Side-chain changes in a minibinder against a phage glutaredoxin

The site on the glutaredoxin domain-containing protein of Synechococcus phage S-CAM7 posed a mixed chemical problem. Nonpolar side chains on its helices lay among lysines, arginines and glutamates, so a binder had to cover greasy surface while accommodating charges of both signs.

Target sequence: MFTVYSKVNCKYCEAIEKVFSMKNIEYKKNLLNVDYTREDFIEKFGEQGTFPKVLNENGDLIGGAKETVQYLRDNHLV

Starting binder, 82 residues: PKKEIIKLFKELLEEAENNSSALVLAAIIYALYFPENEEEANEVFDLLGDGDGDDSGDDDEEAYKKALEILKELYEEVEANA

The predicted pose of the binder on its target:
């Protein structure tokens, strides 16, 4: 199951989630200030990190939207 | 099924005239299914930003229009080659 670290008003987060839904890819959404804090985000991804951050099924960081696109292509998930 | 994806891409570009989330999704769909044009997809991502989601109304109207035009041109190429 993939994991998406998102926030409100995140267009790239919404786009990635839509793609996962279209391809029937199971994912968990974590929402900033609801499911985790900014401090948690900085600890995991660094202060300069952008949204979204996507983890693969093994819990490994894929990256943001561009990296997730490449991952889905490389693993034939699309 | 590239036909369904091309249709989705067209529909998103029509919506993207007034919906920046549709524009972003169109860019993502293009990058997923047409990687042969990576340079153009990257230009669109540069114009739209990293998807930080800090959408406080700071969208650059010029950048938005340029991104939309690039994606429309890419659609014309995809349709012509389909």
């Amino acid at each position: 199951m993939f994991t998406v670290y998102s926030k409100v008003n995140c267009k790239y987060c919404e786009a990635i989630e839509k793609v996962f839904s279209m391809k029937n890819i199971e994912y968990k959404k974590n929402l900033l200030n609801v499911d985790y804090t900014r401090e948690d985000f900085i600890e995991k991804f660094g202060e300069q990190g952008t949204f979204p951050k996507v983890l693969n099924e093994n819990g490994d960081l894929i990256g943001g939207a561009k990296e997730t696109v490449q991952y889905l292509r490389d693993n034939h998930l699309v | 099924p590239k036909k369904e994806i091309i249709k989705l891409f067209k529909e998103l570009l029509e919506e993207a005239e007034n919906n920046s989330s549709a524009l972003v999704l169109a860019a993502i769909i293009y990058a997923l299914y047409f990687p042969e044009n990576e340079e153009e997809a990257n230009e669109v991502f540069d114009l739209l930003g990293d998807g930080d989601g800090d959408d406080s109304g700071d969208d650059d109207e010029e950048a938005y229009k340029k991104a939309l035009e690039i994606l429309k041109e890419l659609y014309e190429e995809v349709e012509a080659n389909a």

All structures were computed, and each reported shift in binding reflects a prediction model's assessment of the interface rather than a measurement.

At the start, binder helix 2 laid V24, L25, I28, I29 and L32 across target Y12, A15, V19, M22 and V69. Each round was compared with the baseline, the best design up to that point.

In round 1, with L25I, I29T and D59S, the complex was predicted to form far less readily. Binder I25 still packed against target A15 and K18, but T29 lost its hold on target M22, and loop residue S59 gave up a salt bridge to target K11. Either loss could have mattered.

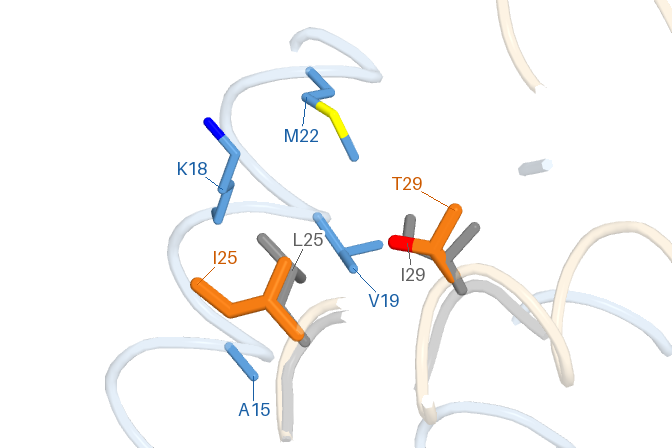
L25I and I29T near target A15, K18, V19 and M22, with old side chains in gray, new ones in orange and target residues in blue. Dashes in these pictures mark polar contacts in a single prediction; the text follows the consensus of the predictions, so the two can differ.

Carrying I29L in round 2, the binder was about unchanged in predicted binding. Leucine rested on target M22 as isoleucine had, suggesting that either branching pattern served at this size. The baseline kept I29.

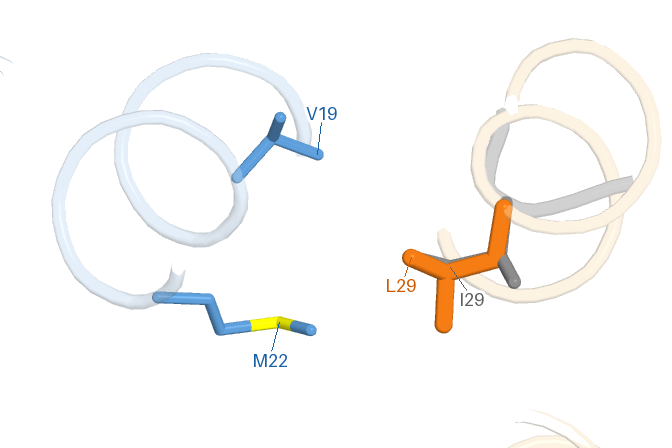
I29L beside target V19 and M22.

With I29N in round 3, modelled binding appeared greatly diminished. Asparagine only grazed target M22, and nearby binder L32 and Y33 lost contact with target L72 and V78, respectively. A polar amide was probably a poor partner for methionine, and its effect seemed to spread along the helix.

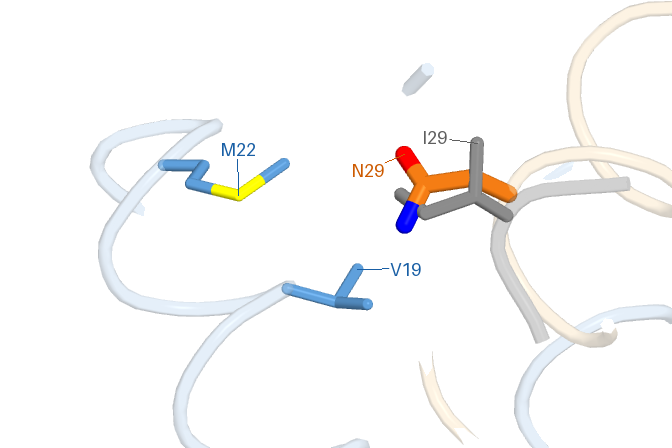
I29N beside target V19 and M22.

Round 4, with S20D, L32A and L48H, was a large predicted regression from the baseline. The binder could not be placed reliably, leaving no new contacts to interpret. Binder L32 had filled a patch formed by target V19, V69, L72 and V78, so its truncation was a plausible cause, though not an isolated one.

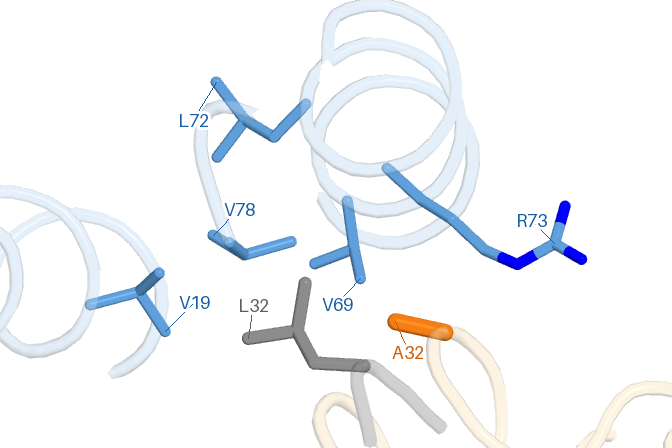
L32A with target V19, V69, L72, R73 and V78.

In round 5, A31G, F45L and G49K were expected to weaken binding. On binder helix 3, F45 had lain against target Y12 and K66, whereas leucine only brushed Y12. Binder K49 kept the backbone hydrogen bond to that tyrosine, while G31 lost alanine's faint contact with target V69 and R73. Reduced packing or a more flexible helix 2 may have contributed.

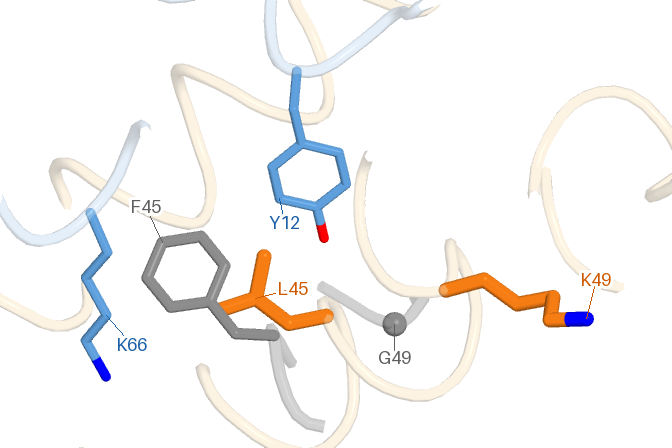
F45L and G49K near target Y12 and K66.

Introducing S20E, I29V, G49V and G51L in round 6 lowered predicted affinity. Binder E20 gained a salt bridge to target K11, but the shorter V29 no longer held target M22. In the binder loop, V49 lost the backbone hydrogen bond to target Y12, and L51 found no lasting partner. These losses apparently outweighed the new charge pair.

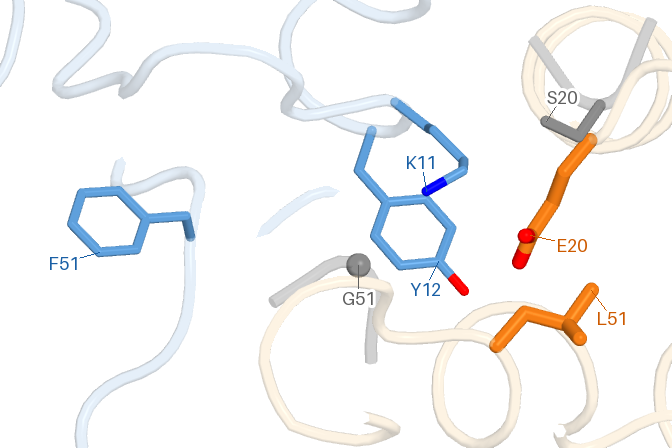
S20E and G51L near target K11, Y12 and F51.

When the binder took on L8R, S21T, I28F and D55S in round 7, the complex was predicted to form less readily. Binder F28 left target Y12 but reached I16, V19 and A65, while R8 on binder helix 1 retained little of leucine's packing on target M22. Binder T21 kept the hydrogen bond to target E14, and position 55 stayed out of steady contact. Placing a charge beside methionine, or crowding in a ring, may have been costly.

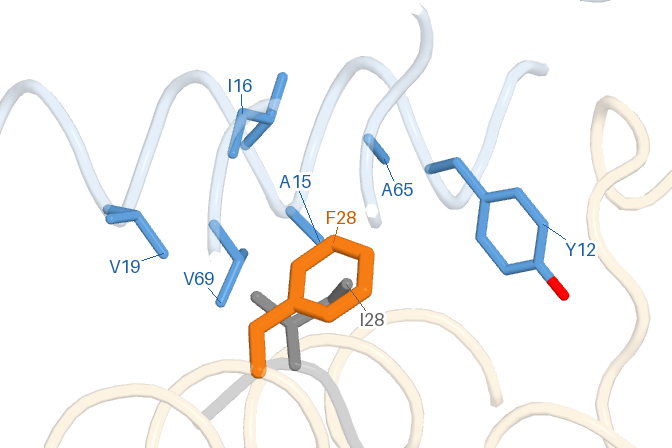
I28F among target Y12, A15, I16, V19, A65 and V69.

Carrying S21D, L32A and N42A in round 8, the binder was severely impaired in predicted binding, and no dependable arrangement of the complex emerged. Binder S21 had hydrogen-bonded to target E14, which an aspartate might repel, and N42 had only skimmed target K66. The shared result with round 4 strengthened the suspicion against L32A.

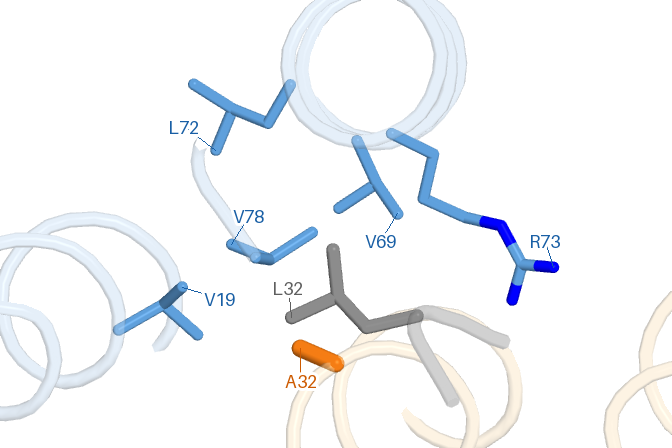
L32A shown against target V19, V69, L72, R73 and V78.

In the presence of S21W, L32I, F45Q and D50F in round 9, computed binding appeared diminished. Binder W21 lost the hydrogen bond to target E14, I32 lost target L72, and Q45 kept target K66 but left Y12. Binder F50 did pack on that tyrosine, apparently without making up the difference.

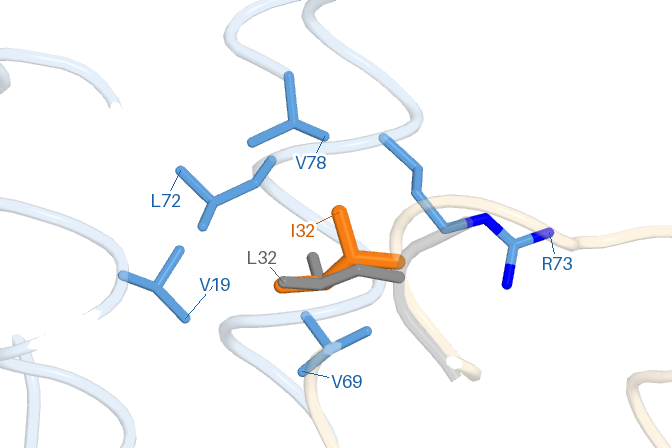
L32I with target V19, V69, L72, R73 and V78.

Round 10, with F45W, L48M and D54F, was a predicted improvement and became the baseline. Binder D54 had hardly met target K7, whereas F54 settled against target L32, R38, F41, I42 and F51. Binder W45 packed on target A65 and K66, and the M48 backbone hydrogen-bonded to target Y12. Elsewhere, binder D52 gained a salt bridge to target K11. Covering another largely nonpolar patch with an aromatic ring was a reasonable explanation, although the three changes were not tested separately.

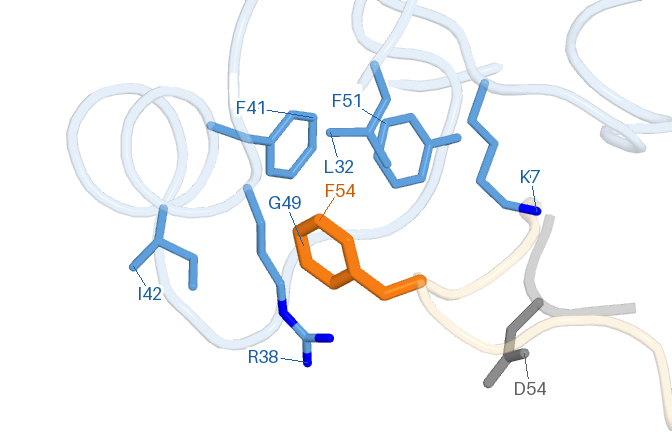
D54F, with the old binder laid onto the new pose, near target K7, L32, R38, F41, I42, G49 and F51.

In round 11, S20D, S21T, I28L and D50E were expected to improve binding, and all four were carried forward. In the preceding baseline, binder I28 had packed only on target V69, whereas L28 also reached A15, I16, V19 and A65. Binder T21 sat more firmly on target E14, and D20 stayed against target K11. The longer acid at binder position 50 formed a salt bridge with target K66 while remaining near the like charge of E67. Fuller packing and charge pairing may both have helped. Binder F28 had touched the same residues as L28 in a less favorable design, so reach alone did not settle the outcome.

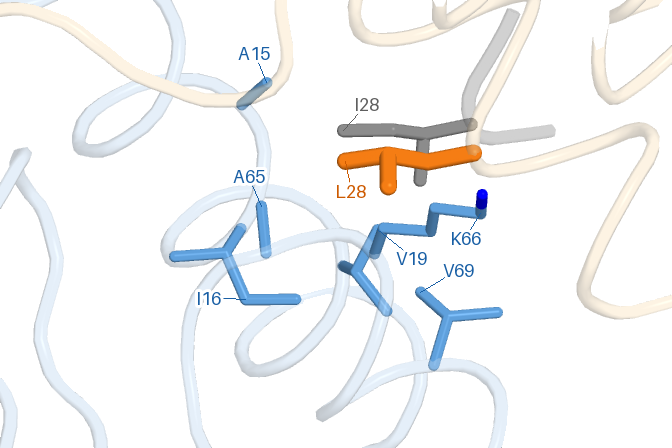
I28L among target A15, I16, V19, A65, K66 and V69.

Introducing V24A in round 12 lowered predicted affinity. Alanine kept target K11 and Y12 but fell short of A15, and binder M48 lost its backbone hydrogen bond to target Y12. Valine's extra methyl groups seemed to fill space that also supported neighboring contacts.

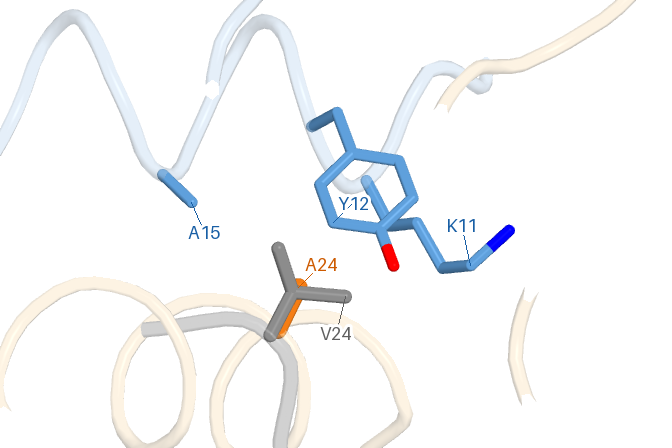
V24A beside target K11, Y12 and A15.

With T21D, I29V, G51Y and S56Q in round 13, the complex was predicted to form far less readily. Binder D21 put a negative charge next to target E14, and V29 again lost target M22. In the loop, binder Y51 packed on target T50, but Q56 gave up a hydrogen bond to target K7, and binder D52 lost its salt bridge to target K11. Repulsion and lost contacts probably added up.

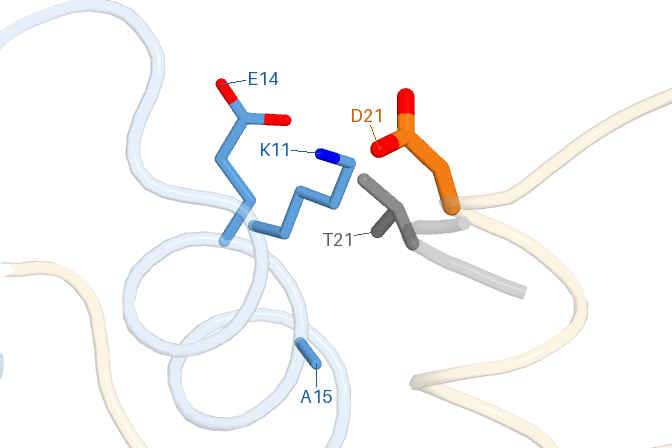
T21D beside target K11, E14 and A15.

Carrying L8E, L32H and G53N in round 14, the binder was impaired in predicted binding. Binder E8 lost contact with target M22, while N53 preserved the backbone hydrogen bond to target K7. Binder H32 remained well engaged, hydrogen-bonding to the backbone of target V69 and packing on L72, R73 and V78. The penalty may have come from uncovering methionine or partly burying a polar ring.

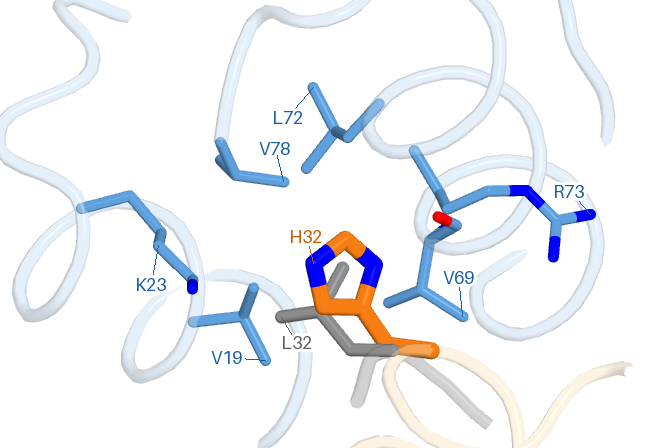
L32H with target V19, K23, V69, L72, R73 and V78.

In the presence of A31E in round 15, modelled binding appeared enhanced, and the change joined the baseline. Alanine on binder helix 2 had scarcely reached target V69 and R73. Glutamate packed on the valine and made both a salt bridge and a backbone hydrogen bond with the arginine. The gain belonged to this single change, probably because its methylenes covered nonpolar surface while its carboxylate met a positive charge.

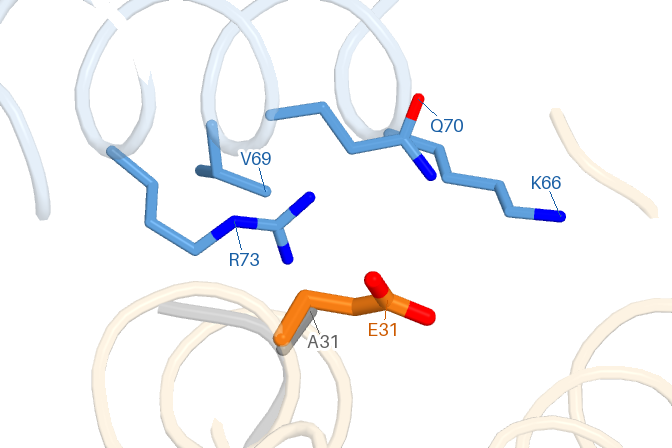
A31E near target K66, V69, Q70 and R73.

Round 16, with V24T, was a predicted regression from the baseline. Threonine kept target Y12 and A15 but lost K11, and binder Y64 lost its hydrogen bond to target Y12, although binder T21 gained one to target E14. Since threonine is close to valine in shape, this result and V24A together suggested a need for both bulk and nonpolar character.

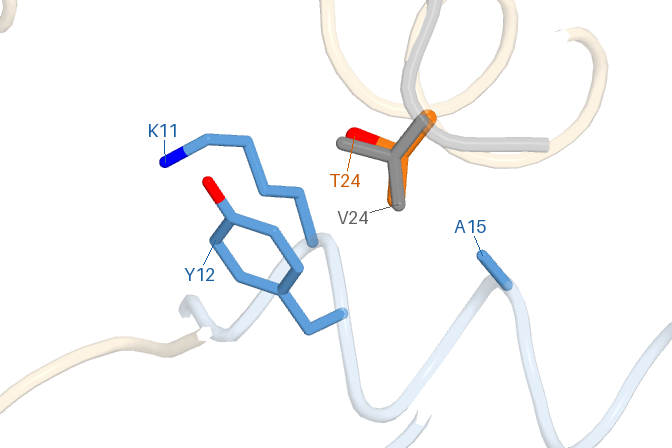
V24T beside target K11, Y12 and A15.

The best design was that of round 15, predicted to bind far better than the start. It carried S20D, S21T, I28L, A31E, F45W, L48M, D50E and D54F.

Final sequence: PKKEIIKLFKELLEEAENNDTALVLAALIYELYFPENEEEANEVWDLMGEGDGFDSGDDDEEAYKKALEILKELYEEVEANA

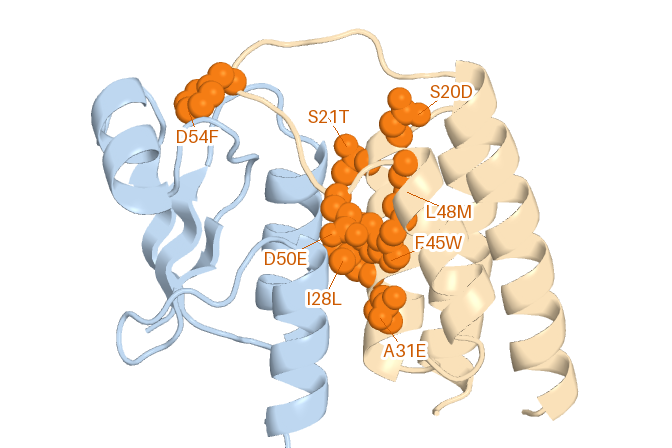
The whole final complex, with the target in pale blue, the binder in pale orange and side chains that differ from the start as orange spheres.

Overall, the predictions favored a nonpolar face on binder helix 2 with suitable charges at its edge. Single changes gave the firmest evidence: valine at binder position 24 against target K11, Y12 and A15, isoleucine or leucine at 29 against target M22, and glutamate at 31 opposite target R73. Grouped changes more tentatively supported leucines at binder positions 8, 28 and 32, a small neutral hydroxyl side chain at 21, a large aromatic at 45, and phenylalanine at 54 in the patch around target F41 and F51. The favored binder loop also paired acids with target K11, R38 and K66 and kept backbone hydrogen bonds to target K7 and Y12. The predictions disfavored smaller or polar residues at binder positions 24 and 29 and, less certainly, alanine at 32, a charge at 8, or an acid at 21 facing target E14.